# A helical minibinder against an Aeromonas DUF6950 protein

The starting design was a 91-residue helical minibinder that rested mainly through its third and fourth helices on the target, a DUF6950 domain-containing protein from Aeromonas. Every structure and outcome described here was predicted by computation, and none was measured.

Target sequence: MDEGLSMIVETIEKYIHKPYVQGKDDCTLLVLDYLELYDYRKLAEGRYKTIRGAMRVLPTLSHYKTMDELLRDFCDVVEDGSIYDGDIVFHKIHAYLYWQGNLFGVHHDHFKLTRVNLPLTNDYKVYRKR

Starting binder: GLKQKIAELFKNDPELGERFVKAYLRTLARLREIRKEYGDKVAKMSKAEAEDKVEEVMEEAAKAEGIAHKDFYQYIMELGVFEDAYKALTQ

A model of the two together, with the target as the first chain:
């Protein structure tokens, strides 16, 4: 419990208030940091400048073809409508970390916490770190 | 049509919808200009390179109209018009 709580807080502290820069500080790298996938994070950083490039980086640098494939190796997909601190939450093309009633991630042009209404609607996809 | 889809997507923020339309038209105009001026270089691009070029132009156009890049990309995907932009560059 303390280790998982420490990682979500550390990851938020690393990114909070930073400007969004694709390939340097973005949603893909946020998730890799949170999952402690530092080798992938290191290899990916600087290898793309576009959202579409981010989608191609995993098949180029790993055996995963998609982020969903990677996430399923380290997380369970949450389908029961529950949400816990540290859950990874996708809404459309945006990836977030859930923390204390907020989604942490890029809102407009920088990383911040933004309150989310619960329960999440069915256009969200939730992954829970094992 | 596209006009109706845009009106629906931005019904709660018509000013943003107007900026979206401006950014989208700016994107198309710039891509067509690039094709006209640099057609030989465009013809040598891989699909990935051309898609990246489209997104780079989208980012510049979004910035010019005060729309966050990731939001503009999302609207383009929701409206299903990324391929139209790709064709403006490649055809």
């Amino acid at each position: 419990m303390d280790e998982g709580l420490s990682m979500i807080v550390e990851t938020i502290e690393k990114y909070i208030h930073k400007p969004y820069v694709q390939g340097k500080d973005d949603c893909t790298l946020l998730v890799l940091d949170y999952l402690e996938l530092y080798d992938y994070r290191k290899l990916a950083e600087g290898r793309y400048k576009t959202i579409r490039g981010a989608m191609r980086v995993l098949p180029t640098l790993s055996h995963y073809k998609t982020m969903d494939e990677l996430l399923r190796d380290f997380c369970d997909v949450v389908e029961d409508g529950s949400i816990y601190d540290g859950d990874i939450v996708f809404h459309k093309i945006h990836a977030y970390l859930y923390w204390q009633g907020n989604l942490f991630g890029v809102h407009h042009d920088h990383f911040k916490l933004t309150r989310v209404n619960l329960p999440l609607t069915n256009d969200y996809k939730v992954y829970r770190k094992r | 049509g596209l006009k109706q889809k845009i009106a629906e997507l931005f019904k709660n923020d018509p000013e943003l919808g107007e900026r979206f339309v401006k950014a989208y038209l700016r994107t198309l105009a710039r891509l067509r200009e690039i094709r006209k001026e640099y057609g030989d270089k465009v013809a040598k691009m891989s699909k990935a390179e051309a898609e990246d070029k489209v997104e780079e132009v989208m980012e510049e156009a979004a910035k010019a109209e005060g729309i966050a890049h990731k939001d503009f990309y999302q609207y383009i995907m929701e409206l299903g018009v990324f391929e139209d932009a790709y064709k403006a560059l490649t055809q």

Binder helix 3 presented the acidic E51, D52 and E55 to target T50, I51, R52 and R56. Helix 4 ran past target Y20, I51 and the stretch from K92 to H94, while F82 of helix 5 leaned on target R52. Each trial made one swap in the running best binder.

## Helices 3 to 5 and the surface around target R52

Trial 1 was Y75D, and the predicted verdict was an equivalent binder. Position 75 lay on binder helix 4, but neither tyrosine nor aspartate kept in contact with the target, which may be why so drastic a change of chemistry mattered so little. The starting design remained the running best.

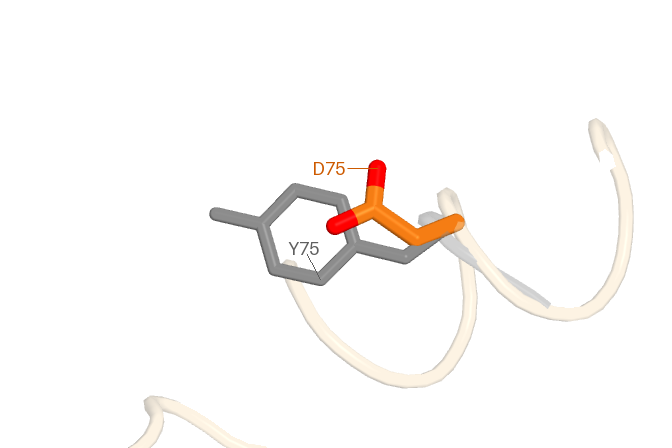
The Y75D swap, with the old side chain gray and the new one orange; target residues, blue in close-ups, are too distant to appear here. Only one of the repeated predictions is pictured each time, with dashes for its possible hydrogen bonds; the text follows the consensus of the predictions, so the two can differ.

In trial 2, set against the running best, E55H was predicted to bind far more weakly. The binder's E55 had lain against target T50 and I51 and hydrogen-bonded to the backbone of I51 and R52. Those residues begin a target helix, where exposed amide groups welcome a carboxylate. Histidine presumably could not cap the helix in that way. The variant could not be placed reliably on the target, and glutamate stayed.

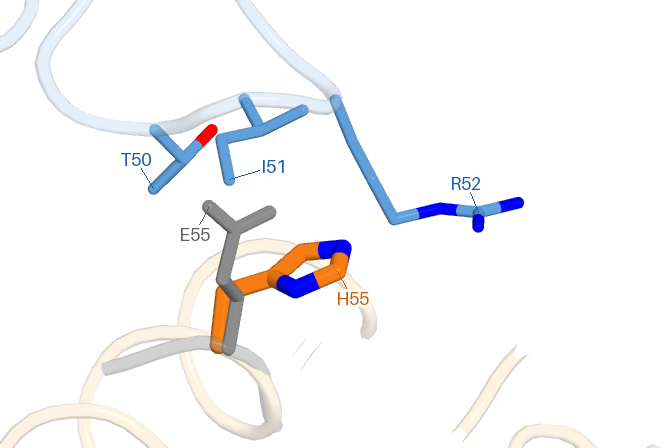
E55H laid onto the earlier design's pose, with target T50, I51 and R52.

Modelled engagement of the target strengthened with F82W in trial 3. Both the old and the new ring on binder helix 5 rested against target R52. The partner was unchanged, but an indole offers arginine a broader, more electron-rich face, which could account for the gain. W82 was carried forward in the new running best.

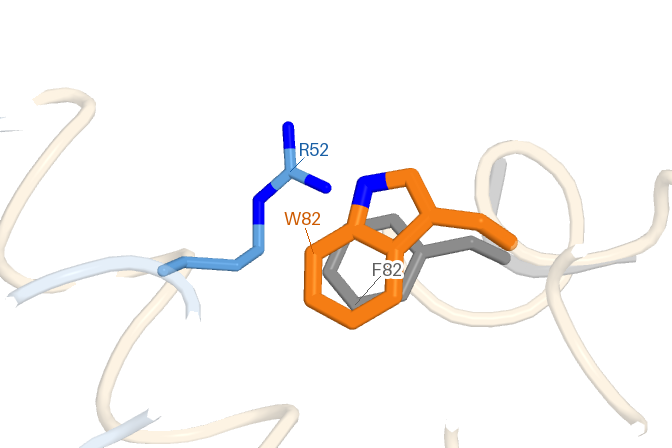
F82W beside target R52.

Trial 4, Y73E, left the binder with a far weaker predicted hold. From helix 4, the tyrosine had covered target I51 and R52 and hydrogen-bonded to the arginine. With glutamate, no dependable binding arrangement emerged. An acid might seem a natural partner for arginine, but it probably could not replace the ring's packing surface. Y73 was retained.

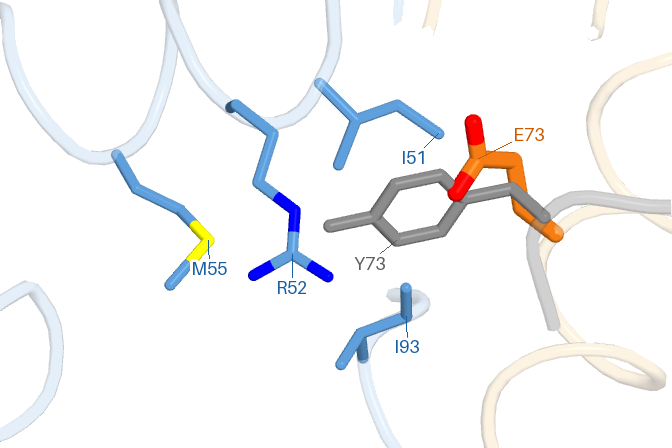
Y73E with target I51, R52, M55 and I93.

D52G, in trial 5, appeared severely detrimental to predicted binding. The aspartate on binder helix 3 had touched and hydrogen-bonded to target T50 while forming a salt bridge with target R56. Glycine has no side chain for either job and also tends to loosen helices, so both effects may have contributed. The variant's position on the target was uncertain, and the swap was dropped.

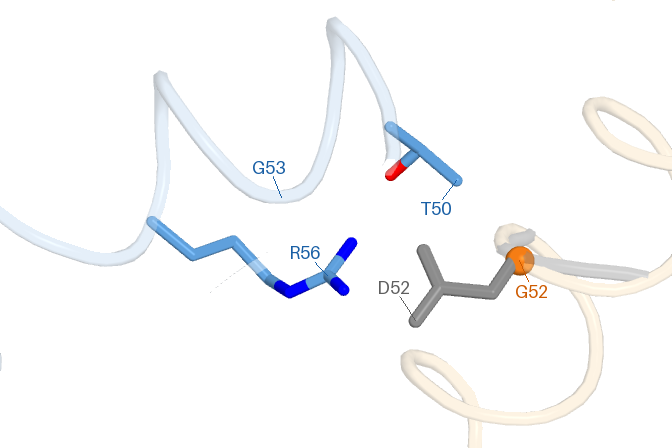
D52G superimposed on the earlier design's pose, with target T50, G53 and R56.

## Helix 4 beside target K92

For E78Y in trial 6, the computed verdict was an impaired binder. The binder's glutamate had lain against target K92 in a salt bridge, whereas tyrosine found no lasting partner. Binder D71 came into contact with target H108, but that apparently did not make up for the lost charge pair. The running best stood.

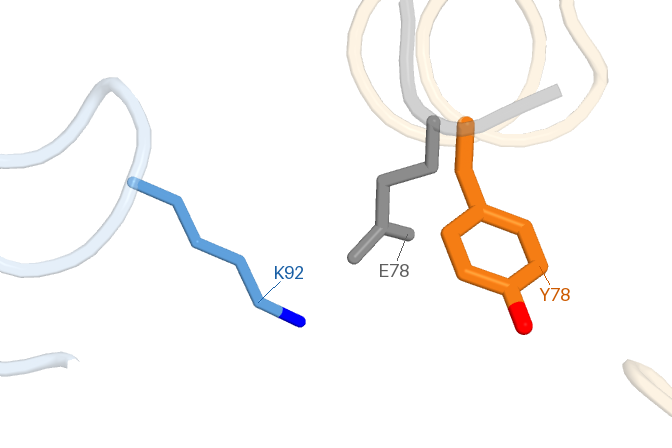
E78Y near target K92.

Trial 7 compared Q74L with the running best, and the two were predicted to bind about equally. Leucine kept the glutamine's packing against target K92 and I93 but gave up its hydrogen bond to target H94. Elsewhere, binder D71 met target H108, and binder E78 stopped packing against K92. Either the hydrogen bond was worth little or these changes offset one another. The swap was not kept.

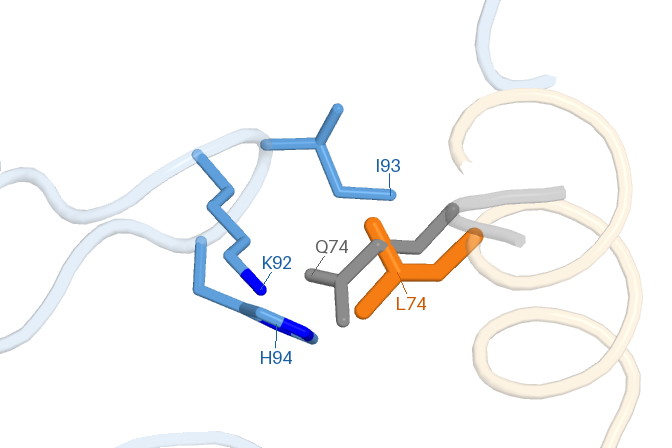
Q74L with target K92, I93 and H94.

With E78D in trial 8, predicted engagement intensified. The shorter acid preserved the salt bridge to target K92 without lying along the lysine, and binder D71 again reached target H108. That contact had also appeared in the preceding two trials without a benefit, so it was an incomplete explanation. Perhaps aspartate held the charge pair in a geometry that suited helix 4 better. D78 joined W82 in the running best.

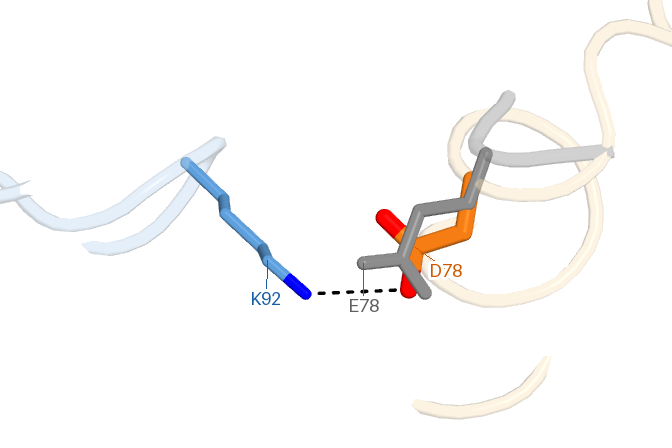
E78D beside target K92.

## Around target I51

In trial 9, E55Q left the binder holding the target far less tightly in the prediction. The contacts alone did not explain this: glutamine still hydrogen-bonded to the backbone of target I51 and R52, added a hydrogen bond to target T50, and packed against T50 and R52 instead of T50 and I51. The likeliest loss was the negative charge, which suits the positive end of a helix with arginines nearby. E55 stayed.

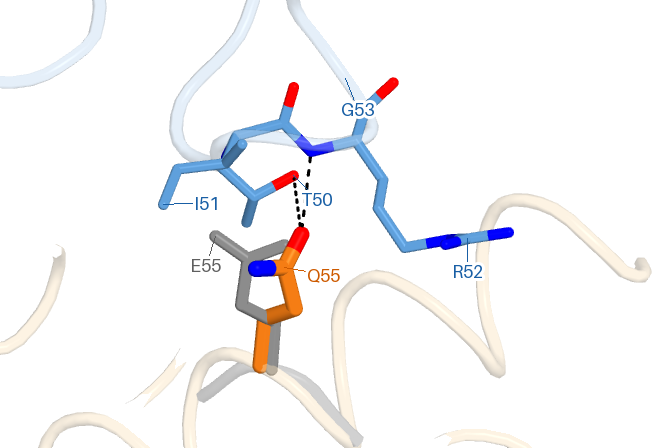
E55Q with target T50, I51, R52 and G53.

H69M, in trial 10, appeared inconsequential for modelled binding. The histidine at the start of binder helix 4 had touched target I51, while methionine made no persistent contact. Binder E55 meanwhile gained packing against target R52. The histidine's contribution seemed small or easily compensated, and the running best was unchanged.

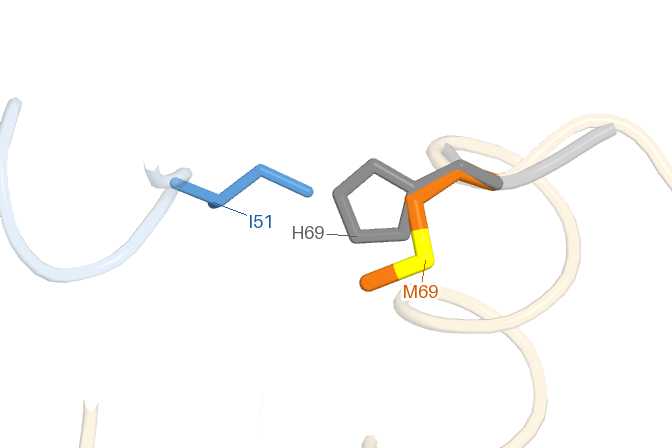
H69M near target I51.

## The start of helix 4, facing target Y20 and H108

Trial 11 introduced K70R, and the prediction was an equivalent binder. In the running best, the binder's lysine lay against target Y20, I93 and H94. Arginine packed against target Y20 and I51 and hydrogen-bonded to Y20, Q22 and the backbone of I93. These new bonds brought no net gain, possibly because they only repaid the cost of taking a charged group out of water. Arginine was not adopted.

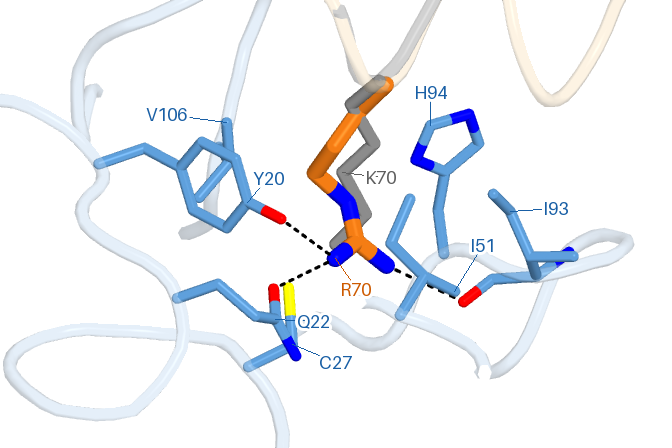
K70R among target Y20, Q22, I51, I93 and H94.

Next to the running best, the D71H variant of trial 12 was expected to bind more weakly. By this point the binder's D71 both touched target H108 and hydrogen-bonded to it. Histidine kept the contact but lost the bond, which suggested that the carboxylate's polar pairing mattered more than proximity alone. D71 was retained.

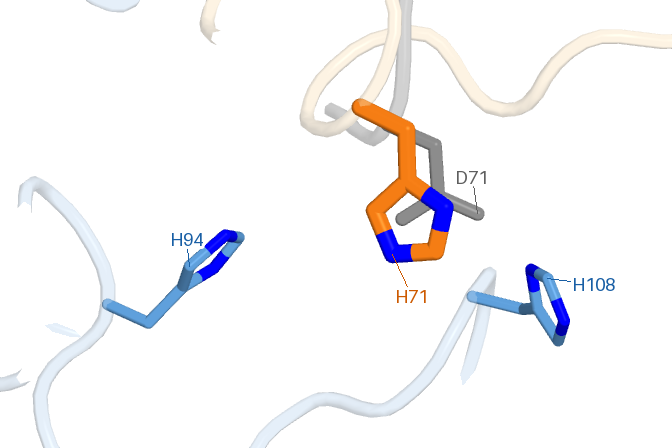
D71H with target H94 and H108.

Computed engagement grew stronger with K70M in trial 13. Methionine preserved the lysine's packing against target Y20, I93 and H94 and also reached target V106. This largely nonpolar patch had probably been using the lysine's hydrocarbon stem, and methionine offered similar length and flexibility with no charge to bury. M70 was carried forward alongside D78 and W82.

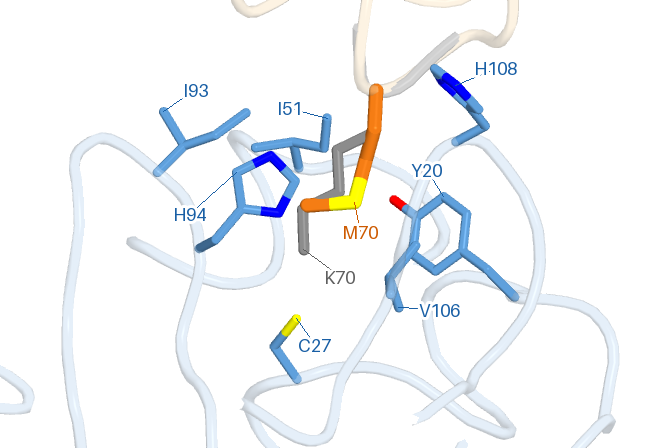
K70M among target Y20, I93, H94, V106 and their neighbors.

## From the binder's periphery to its contact face

Trial 14, A85V, left the predicted grip on the target about as tight as before. Neither alanine nor valine at this site on binder helix 5 made sustained contact, so the added bulk presumably had nothing on the target to work against. Alanine stayed.

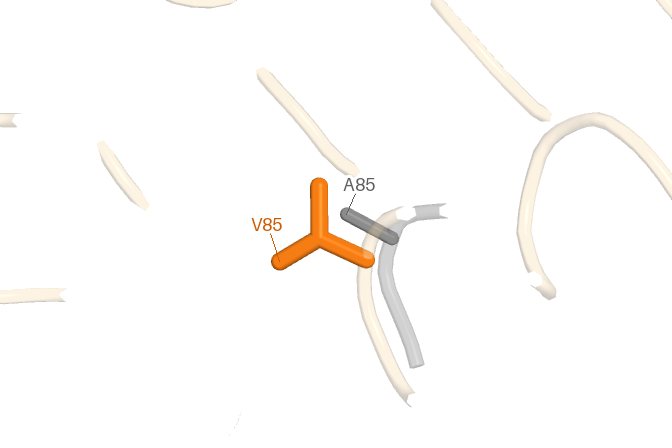
A85V, with no target residue near enough to be drawn.

K3R, in trial 15, appeared to make little difference to computed binding. It exchanged one positive side chain for another on binder helix 1, where both stood clear of the target. The running best did not change.

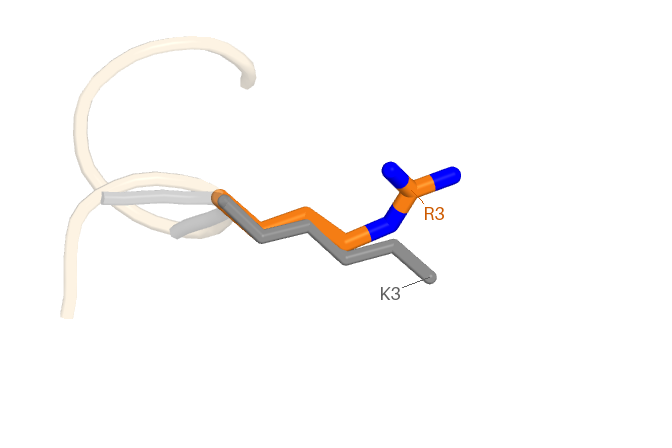
K3R, with no target residue within drawing range.

For E55F in trial 16, the predicted verdict was a greatly impaired binder. A phenyl ring cannot accept the hydrogen bonds that the binder's glutamate took from the backbone of target I51 and R52, and no trustworthy placement was found. Histidine, glutamine and phenylalanine had now all cost heavily here, and the missing carboxylate was the simplest common explanation. E55 was kept.

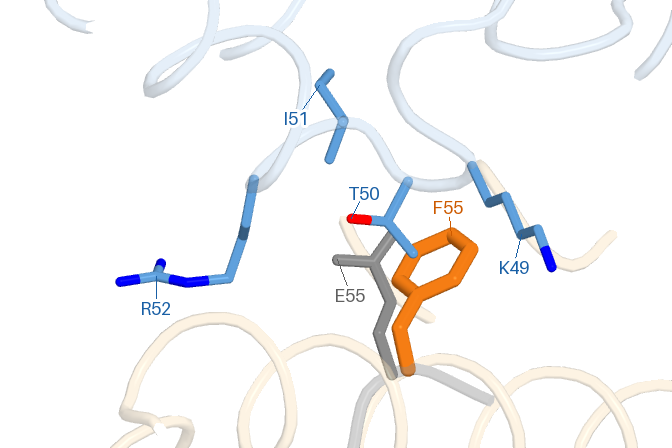
E55F with target K49, T50, I51 and R52.

In trial 17, S46T and the running best were modelled as binding about the same. Neither serine nor threonine in this binder loop engaged the target steadily, and the extra methyl group seemed easily accommodated. Serine remained.

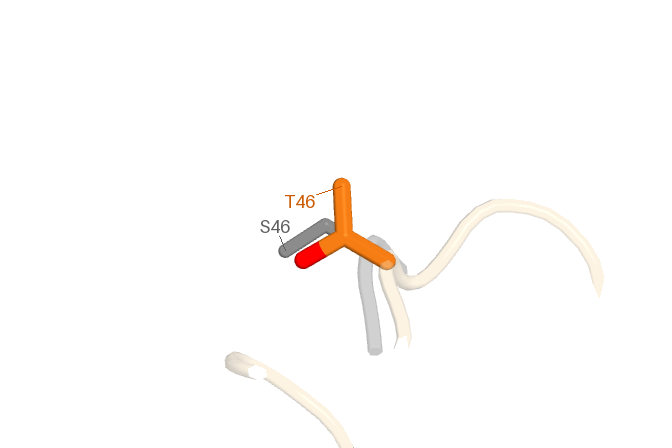
S46T, with no target residue close enough to show.

Predicted engagement waned with M70Q in trial 18. Glutamine still touched target Y20 and H94 and picked up I51, but it lost the methionine's contacts with target I93 and V106. Binder D71 also stopped packing against target H108. Since glutamine is neutral too, methionine's advantage over lysine and arginine probably involved nonpolar packing as well as the absence of charge. M70 stayed.

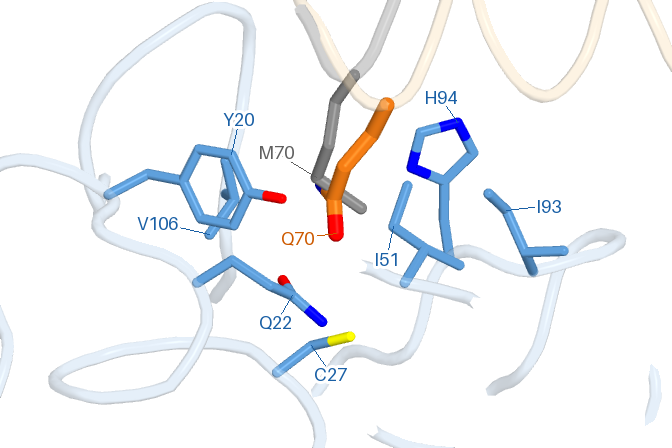
M70Q among target Y20, I51, I93, H94 and V106.

E65Y, in trial 19, left expected binding essentially where it was. Although position 65 belonged to binder helix 3, it lay well along from the acids facing the target, and neither glutamate nor tyrosine formed a stable contact. The swap was not taken up.

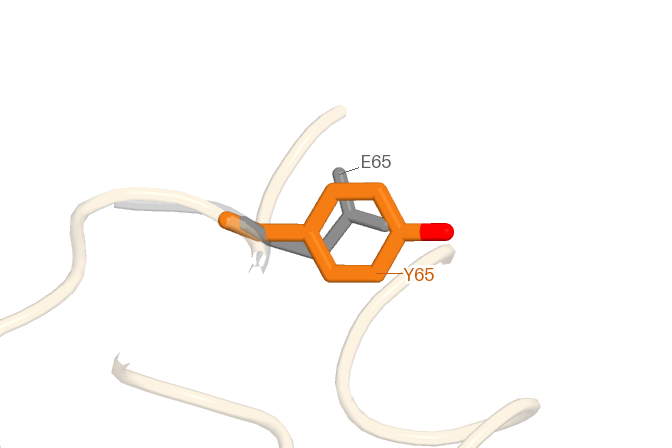
E65Y, with the target too distant for any residue to be drawn.

## The whole interface

The best design overall carried K70M, E78D and F82W. It was predicted to bind far better than the starting design, and its interface was modelled with confidence.

Final binder: GLKQKIAELFKNDPELGERFVKAYLRTLARLREIRKEYGDKVAKMSKAEAEDKVEEVMEEAAKAEGIAHMDFYQYIMDLGVWEDAYKALTQ

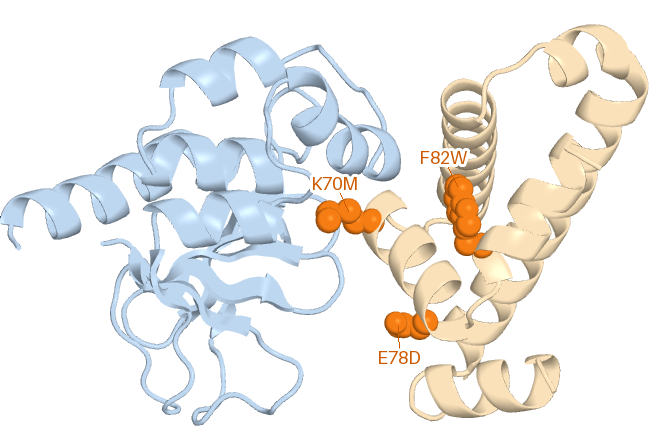
The final complex, with the target pale blue, the binder pale orange and the changed side chains M70, D78 and W82 as orange spheres.

The predictions favored a binder that met the target helix beginning at I51 with acids and aromatic rings. Binder position 55 called for glutamate against the exposed backbone, position 52 for aspartate reaching target T50 and R56, and position 73 for tyrosine across target I51, R52 and I93. At binder position 82, tryptophan was preferred to phenylalanine against target R52. Binder E51 also formed salt bridges with target R52 and R56, although its importance was never tested.

Along binder helix 4, the predictions favored a flexible, nonpolar methionine at 70 against target Y20, I93, H94 and V106, an aspartate at 71 to hydrogen-bond with target H108, and a short acid at 78 to pair with target K92. The swaps tried at binder positions 69 and 74, and at those out of contact with the target, made little difference.

The changes to avoid, by these predictions, were above all losing the carboxylate at binder position 55, even to its amide, stripping 52 to glycine, or trading the ring at 73 for an acid. Glutamine at 70, histidine at 71 and tyrosine at 78 carried smaller but clear penalties.